Reading a minibinder's interface with a Vitreoscilla DNA glycosylase

The starting design is a 65-residue helical minibinder set against a mostly helical surface of pyrimidine dimer DNA glycosylase from Vitreoscilla. All structures and effects on binding described here are computed, and none has been tested by experiment.

Target sequence: MRLWHHDLLPYLPRSQLLAQWRELNSIYAKEDQHVLINYVYEYPKEDLYAYSLMVVAQMQARGFQIRAWDKYEAYFAAYRTLKPSQLPRQPFAKHHDGAYLNVCFFNLYEKWVCGQKDYPIELFESLKNFWLTKTAAQNSDKEVFLNSLLRSIS

Starting binder sequence: SKKEVKRLKKKDVQAIHNVYLAAEKYHEDPTEETKKEVQKRKNELKVVGKKLKKEKKKLKKEEAQ

Predicted structure:
Amino acid sequence: MRLWHHDLLPYLPRSQLLAQWRELNSIYAKEDQHVLINYVYEYPKEDLYAYSLMVVAQMQARGFQIRAWDKYEAYFAAYRTLKPSQLPRQPFAKHHDGAYLNVCFFNLYEKWVCGQKDYPIELFESLKNFWLTKTAAQNSDKEVFLNSLLRSIS
Amino acid sequence: SKKEVKRLKKKDVQAIHNVYLAAEKYHEDPTEETKKEVQKRKNELKVVGKKLKKEKKKLKKEEAQ
């Protein structure tokens, strides 16, 4: 159980995206306790609400039908009037840092090279391009080096 | 075997990640020690890569029979 880095939500394969929604509903229902997610309770609820909206947006963009809204609606009842400008643009910013982005990226990369069935090549290529762009903005020599390594493996 | 190829693929991804971590440390603090660490992780990646290539060739031969 984990919350994927918020920047990687658009690049999750179907099973990871659907699993993320189920794991969020466990938080809504009983504030589930797990060493990898307990940090979410140290942030304002606005962070989890923003993150939840990002997951919902990704599911809806892919045409998924969300039928069980009751726990989500109850959990965020006090937050439903917030405007998008009042929500954090980068939920869990301290935990979802560059190092965490890389941990999540290499986890998804492992799923791809091991042949996960619901990971289309176009989606994985988009993930790889996003990650390379993110690292290049900070270090172009690093991008050239890592791009060469990734090309030699695939 | 298919199991061994999958195991080596996981090790290969970890080895790439280790090179990335070492490279990041070197860029943040360029010393002889951090430079040697980058080379160490590159060498480990080469070893895993060779093992994976051999095992993929072995599996391909077995499936062609």
């Amino acid at each position: 159980m984990r919350l994927w880095h918020h920047d990687l939500l658009p690049y999750l394969p179907r099973s990871q995206l659907l699993a993320q929604w189920r794991e969020l509903n466990s938080i809504y229902a009983k504030e589930d306790q797990h060493v990898l997610i307990n940090y979410v309770y140290e942030y304002p609820k606005e962070d989890l609400y923003a993150y939840s909206l990002m997951v919902v947006a990704q599911m809806q963009a892919r045409g998924f039908q969300i039928r069980a809204w009751d726990k989500y609606e109850a959990y965020f009842a006090a937050y439903r009037t917030l405007k998008p400008s009042q929500l954090p643009r980068q939920p869990f910013a301290k935990h979802h840092d560059g190092a965490y982005l890389n941990v999540c990226f290499f986890n998804l990369y492992e799923k791809w090279v091991c042949g996960q069935k619901d990971y289309p090549i176009e989606l994985f290529e988009s993930l790889k391009n996003f990650w390379l762009t993110k690292t290049a903005a900070q270090n172009s020599d690093k991008e050239v080096f890592l791009n060469s390594l990734l090309r030699s493996i695939s | 075997s298919k199991k061994e190829v999958k195991r080596l693929k996981k090790k290969d991804v970890q080895a790439i990640h280790n090179v990335y971590l070492a490279a990041e440390k070197y860029h943040e603090d360029p010393t002889e020690e951090t430079k040697k660490e980058v080379q160490k992780r590159k060498n480990e990646l080469k070893v895993v890569g060779k093992k994976l290539k051999k095992e993929k060739k072995k599996l391909k031969k077995e499936e062609a029979q």

The binder's first helix makes most of the contacts. Its K6, K9, K10 and V13 gather around the target's Y109, E110, V113 and C114. Farther along, binder residues I16 through E24 run across a stretch that includes the target's I153, F106, W131, F145 and K142. From the second helix, K42 and L45 touch the target's F145 and L149.

Each trial mutates the binder and compares the result with the parent sequence, meaning the best design so far.

Problem: What does E24->L, in the first helix, do to the starting design?

Solution: It is predicted to diminish binding. E24 forms a salt bridge with the target's K142, whereas the leucine variant finds no reliable placement. Leucine cannot pair with a positive charge, which may account for the loss.

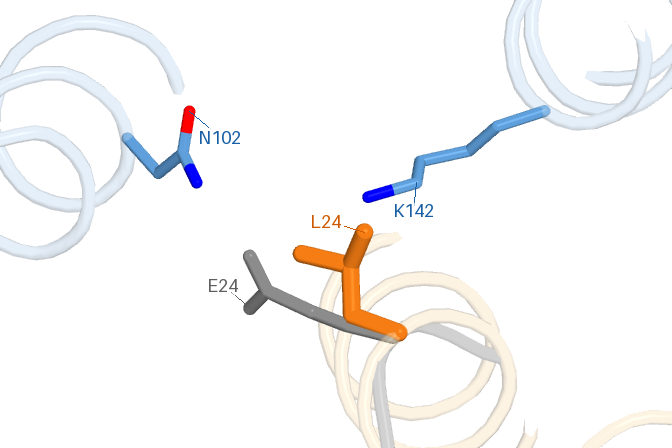
E24->L near target N102 and K142, laid onto the parent's pose, with the old side chain gray, the new one orange and target residues blue. Each close-up shows one of several predicted models, with close polar atoms joined by dashes; the text counts only contacts that most of the models share.

Problem: How does the larger ring of Y20->W fare in the first helix?

Solution: Predicted binding is about the same, and the parent sequence stays. Y20 hydrogen-bonds to the target's N102 and lies against F106, W131, K142 and L146. Tryptophan gives up N102 and L146 but reaches T135, while the binder shifts and loses the E24 salt bridge. The gains and losses may cancel.

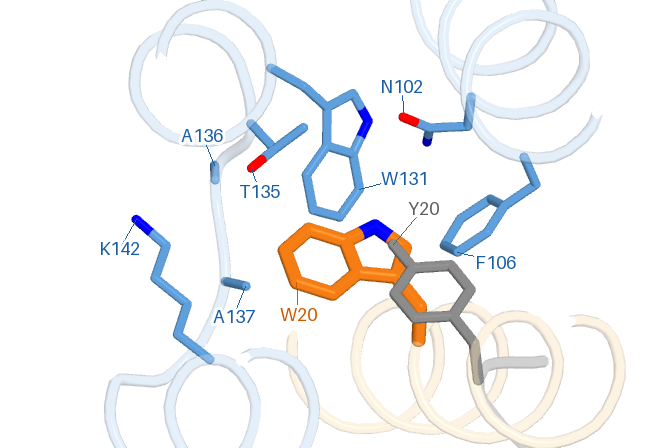
Y20->W with target N102, F106, W131, T135 and K142.

Problem: Does D12->E, lengthening an acid in the first helix, make a difference?

Solution: The variant performs about as well in silico and is not kept. Neither side chain touches the target consistently, and the charge is unchanged.

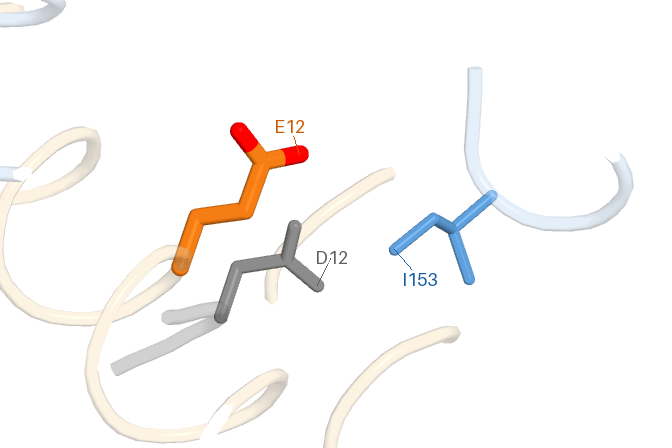
D12->E with target I153.

Problem: What follows from K10->N, in the first helix?

Solution: The variant is expected to be a weaker binder. K10 rests against the target's E110 and C114, but with asparagine the modeled position becomes uncertain. A short, neutral side chain probably lacks both the reach and the charge that suit an acidic neighbor.

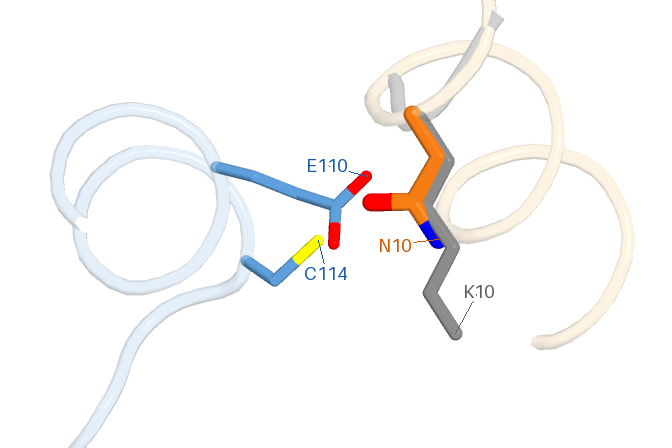
K10->N near target E110 and C114, laid onto the parent's pose.

Problem: How do K6->E in the first helix and K42->L and L45->Y in the second act together?

Solution: They are predicted to destabilize the complex. In the parent sequence these positions touch the target's C114, F145 and L149, respectively. The variant has no dependable fit, and the charge reversal cannot be separated from the other two mutations.

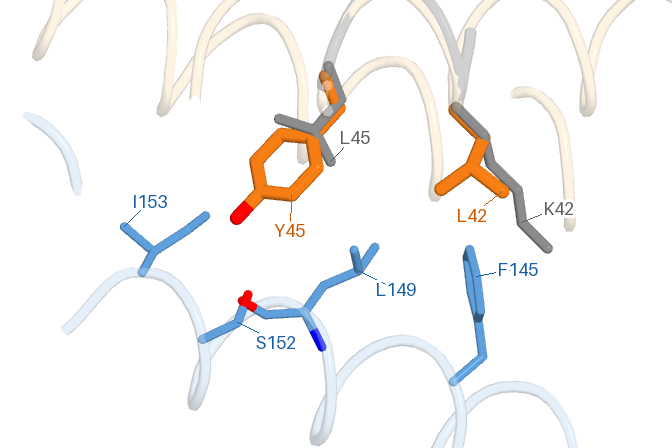
K42->L and L45->Y near target F145, L149, S152 and I153, laid onto the parent's pose.

Problem: What comes of adding a methyl group to the second helix with G49->A?

Solution: The variant far outperforms in silico and becomes the parent sequence. Neither residue makes steady contact with the target, yet the binder shifts: its I16 gains the target's Y109 and L149, and its Y20 gains T135. Alanine favors helices more than glycine does, so it may act indirectly by firming up the fold.

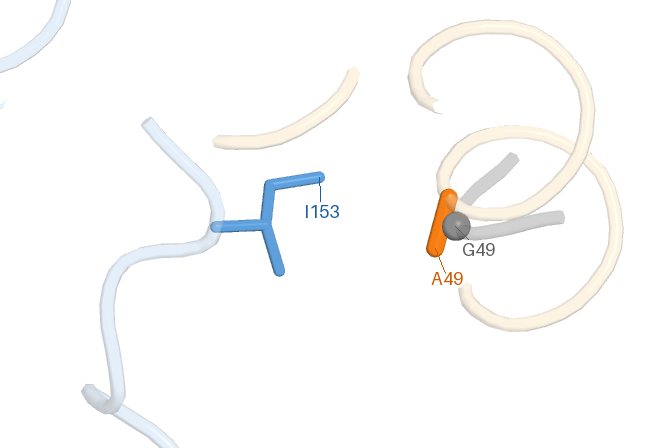
G49->A with target I153.

Problem: How does the flexible side chain of I16->M compare in the first helix?

Solution: It is predicted to diminish binding and is dropped. Methionine meets the target's Y109 and L149 just as isoleucine does. Nearby, the binder's V13 trades V113 for F106, and H17 picks up V103. These rearrangements do not clearly explain the decline.

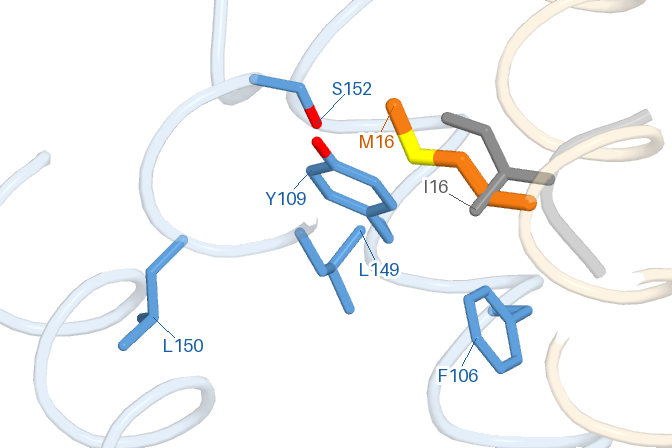
I16->M with target F106, Y109, L149, L150 and S152.

Problem: What happens when the first helix takes V13->F, H17->I and Y20->W at once?

Solution: A much weaker binder is expected. In the parent sequence, V13 nestles among the target's Y109, E110 and V113, H17 touches F106, and Y20 fills the site around W131. The variant cannot be placed with confidence. Crowding is plausible, though Y20->W alone was tolerated in an earlier parent and no single mutation can be blamed.

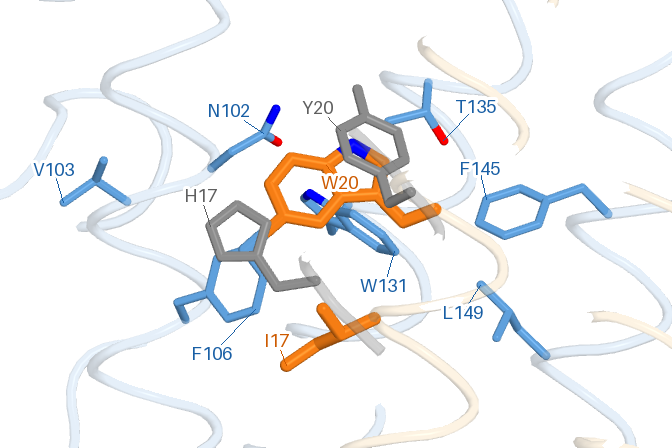
Y20->W and H17->I with target N102, V103, F106, W131, T135, F145 and L149.

Problem: What is the effect of trimming one carbon with I16->V?

Solution: The variant underperforms in silico. Isoleucine contacts the target's Y109 and L149, while valine touches only F106. Valine may be too short to span the gap, although the methionine result shows that reach alone is not enough.

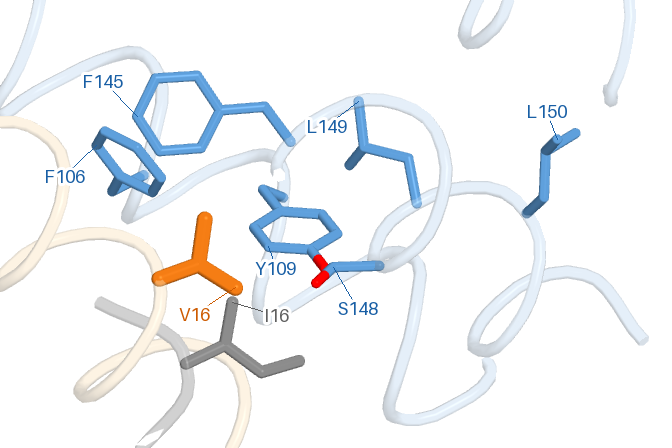
I16->V with target F106, Y109, F145, L149 and L150.

Problem: How does H27->F, late in the first helix, change things?

Solution: It is predicted to boost binding greatly and joins A49 in the parent sequence. Histidine has no lasting contact, but phenylalanine settles against the target's D141, K142 and F145, and the binder's V19 also meets F145. The nonpolar ring probably extends the buried surface, covering both an aromatic neighbor and the carbon portion of the lysine.

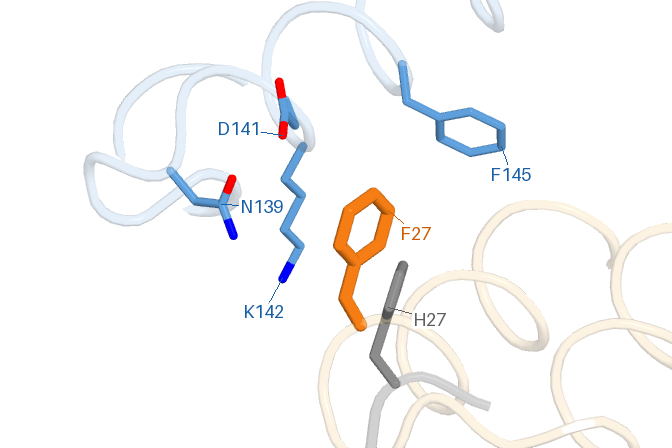
H27->F with target N139, D141, K142 and F145.

Problem: What results from D12->N and E24->H in the first helix, with K56->L in the second?

Solution: The set is predicted to destabilize the complex severely. In this parent sequence, D12 forms a salt bridge with the target's R151 and E24 with K142, while K56 has no steady partner. The variant lacks a trustworthy pose. Removing both acids is a plausible cause, but their shares are unknown.

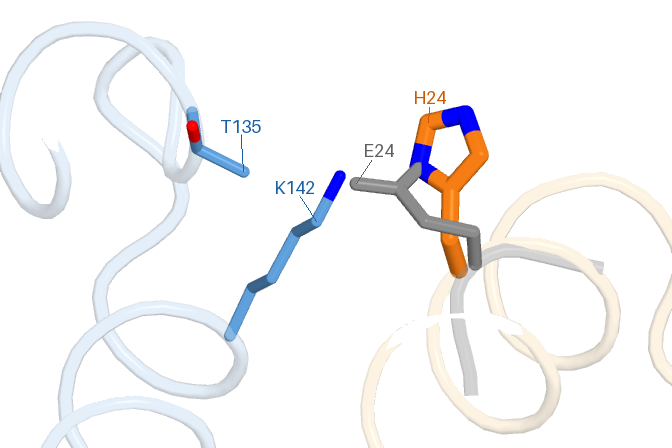
E24->H near target T135 and K142, laid onto the parent's pose.

Problem: Where does Y20->N, replacing the ring with an amide, leave the design?

Solution: It underperforms by a wide margin in silico. Y20 bonds to the target's N102 and is surrounded by F106, W131, T135 and L146. With asparagine, no convincing arrangement emerges. An amide can hydrogen-bond, but is probably too small and polar for this largely hydrophobic pocket.

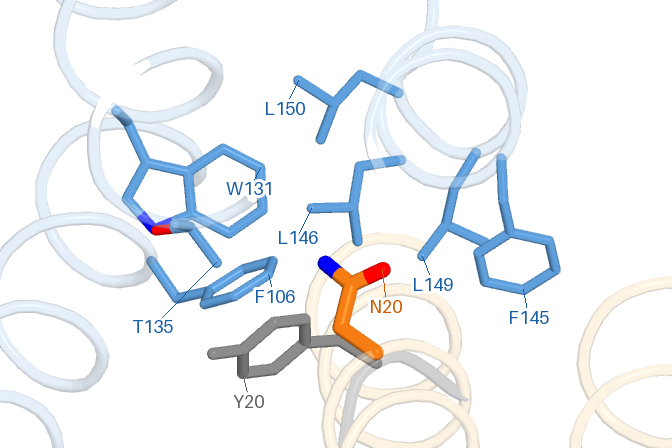
Y20->N near target F106, W131, T135 and L146, laid onto the parent's pose.

Problem: How do D12->P and I16->R in the first helix combine with A49->S in the second?

Solution: They are predicted to diminish binding sharply. The binder adopts a different pose, in which R16 pairs with the target's E110 instead of lying against Y109, L149 and R151. Position 12 loses its salt bridge to R151, and position 49 its faint touch on that residue. Proline may also distort the helix, but the causes are entangled.

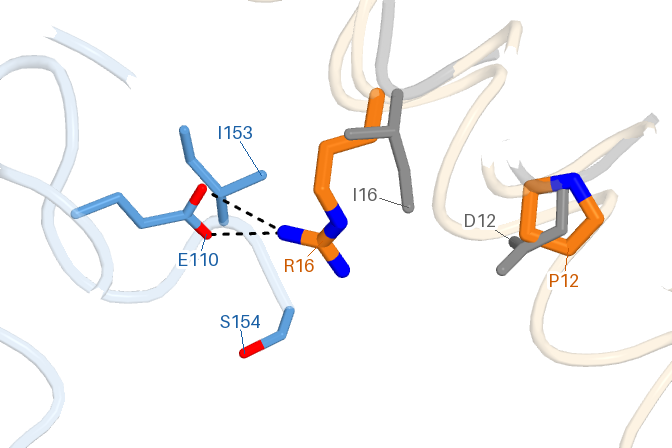
I16->R and D12->P with target E110, I153 and S154, the old binder laid onto the new pose.

Problem: What do I16->Q, H17->F and Y20->F do together in the first helix?

Solution: They are predicted to stabilize the complex, and all three enter the parent sequence. Q16 keeps the target's Y109 and L149, trades R151 for I153 and adds a hydrogen bond to Y109. F17 extends beyond F106 to N102 and V103. F20 keeps tyrosine's neighbors without the hydrogen bond to N102, so that bond appears dispensable here. The credit belongs to the set.

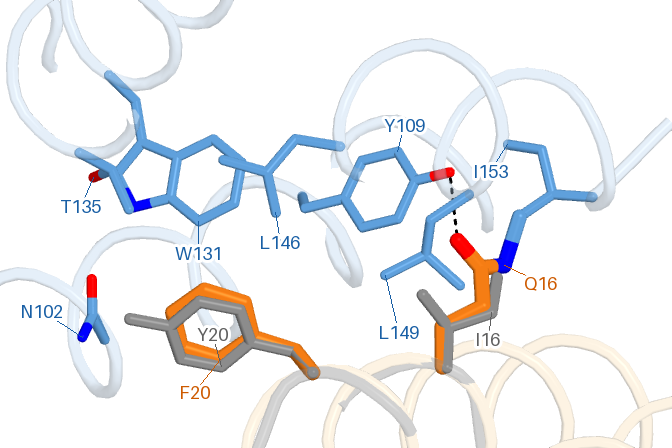
Y20->F and I16->Q with target N102, Y109, W131, T135, L146, L149 and I153.

Problem: In this new setting, what does F20->N do?

Solution: The variant is expected to be a far weaker binder. F20 sits among the target's N102, F106, W131, T135 and L146, and asparagine again leaves the placement unresolved. Since phenylalanine has no hydroxyl to lose, the missing ring is the likely cause.

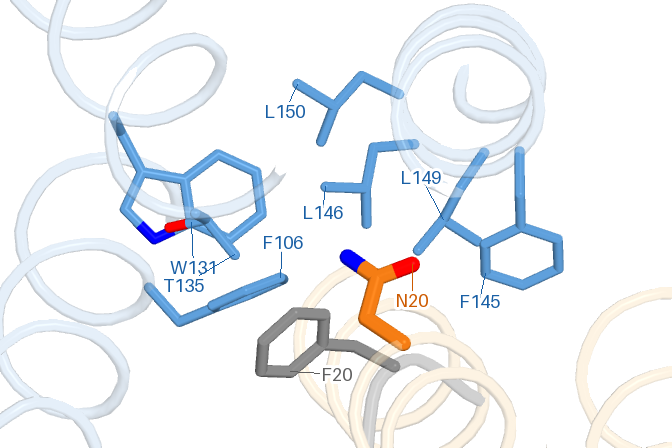
F20->N near target F106, W131, T135 and L146, laid onto the parent's pose.

Problem: Does adding a hydroxyl through F17->Y matter?

Solution: Predicted binding is essentially unchanged, and F17 stays. Tyrosine retains the target's F106 but lets go of N102 and V103, suggesting that F106 is the more important partner for this ring.

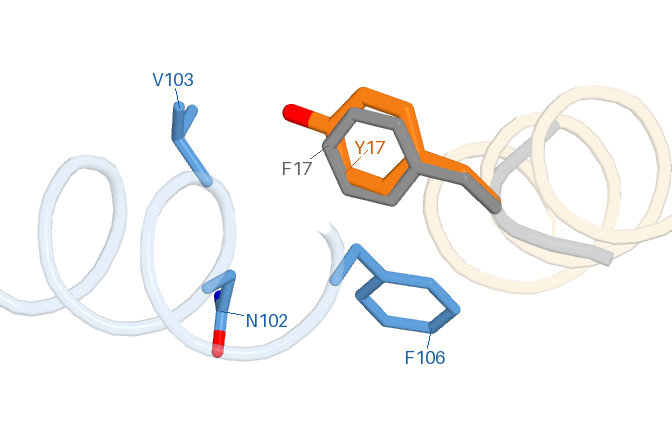
F17->Y with target N102, V103 and F106.

Problem: How does the branched side chain of F27->I compare?

Solution: It is predicted to destabilize the complex. Phenylalanine covers the target's D141, K142 and F145, whereas isoleucine reaches only K142, and the binder's F20 loses T135. Alongside the histidine result, this suggests that the site favors a side chain both broad and nonpolar.

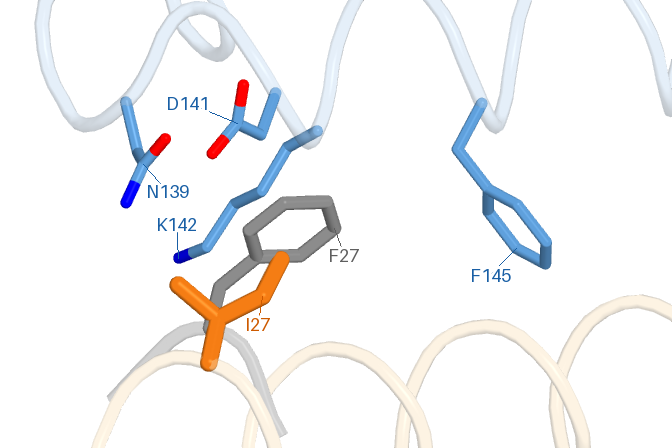
F27->I with target N139, D141, K142 and F145.

Problem: What is the outcome of K9->N, V19->I and F20->H, all in the first helix?

Solution: The variant underperforms heavily in silico. In the parent sequence, K9 hydrogen-bonds to the backbone of the target's V113, V19 touches F145 and L149, and F20 occupies the pocket. No secure pose remains. A more polar ring at position 20 may contribute, but it is not tested alone.

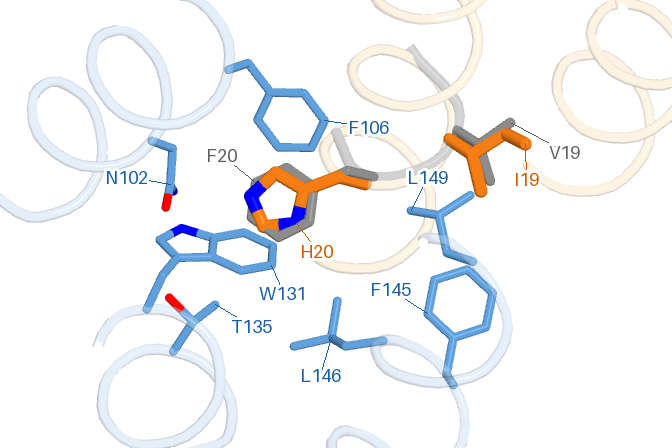
F20->H and V19->I near target F106, W131, F145, L146 and L149, laid onto the parent's pose.

Problem: How does the first helix respond to K6->E, V19->Y and F20->M?

Solution: A large drop in binding is predicted. The original residues contact the target at C114, at F145 and L149, and around W131, respectively, while the variant's position is uncertain. Reversed charge, added bulk or the lost ring could each be responsible.

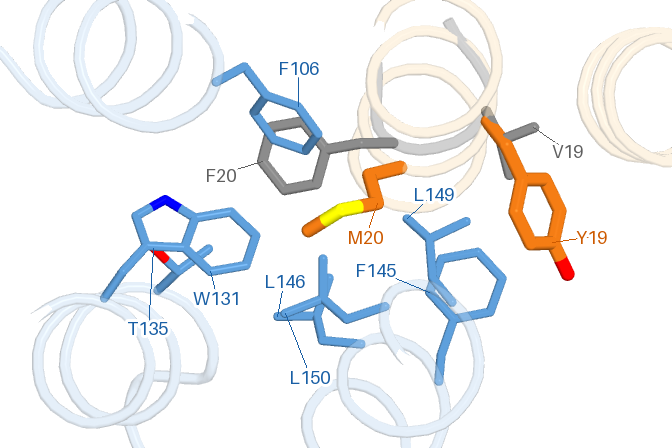
F20->M and V19->Y near target F106, W131, F145, L146 and L149, laid onto the parent's pose.

The best design overall carries G49->A, H27->F, I16->Q, H17->F and Y20->F. It far outperforms the start in silico, and its interface is modeled with confidence.

Final binder sequence: SKKEVKRLKKKDVQAQFNVFLAAEKYFEDPTEETKKEVQKRKNELKVVAKKLKKEKKKLKKEEAQ

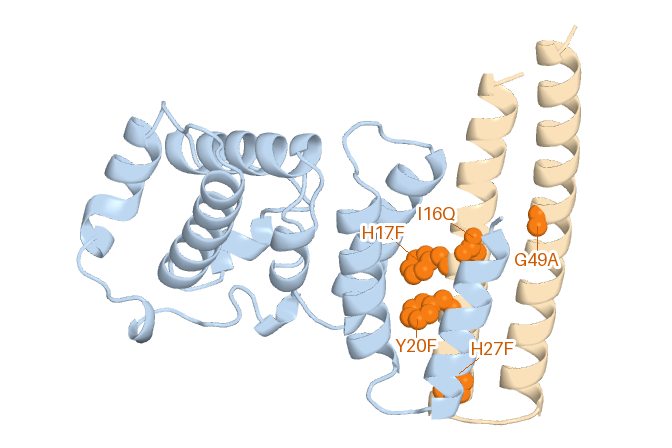
The final complex, with the target pale blue, the binder pale orange and side chains that differ from the start as orange spheres.

Against this target, the predictions favor one helix presenting aromatic rings. Binder position 20 suits phenylalanine or tyrosine, and tolerates tryptophan, in the pocket by the target's F106 and W131. Position 27 favors phenylalanine against D141, K142 and F145, and position 17 accepts phenylalanine or tyrosine beside F106. Position 16 lies against Y109 and L149, using isoleucine or, together with F17 and F20, glutamine.

Around this core, the predictions favor keeping the binder's K10 by the target's E110 and E24 by K142, with alanine rather than glycine at position 49 in the second helix. Binder residues K6, K9, V13 and V19 also line the interface, though they are only varied in combinations. The clearest substitutions to avoid, by these predictions, are asparagine at 10 or 20, methionine or valine at 16, leucine at 24, and histidine or isoleucine at 27.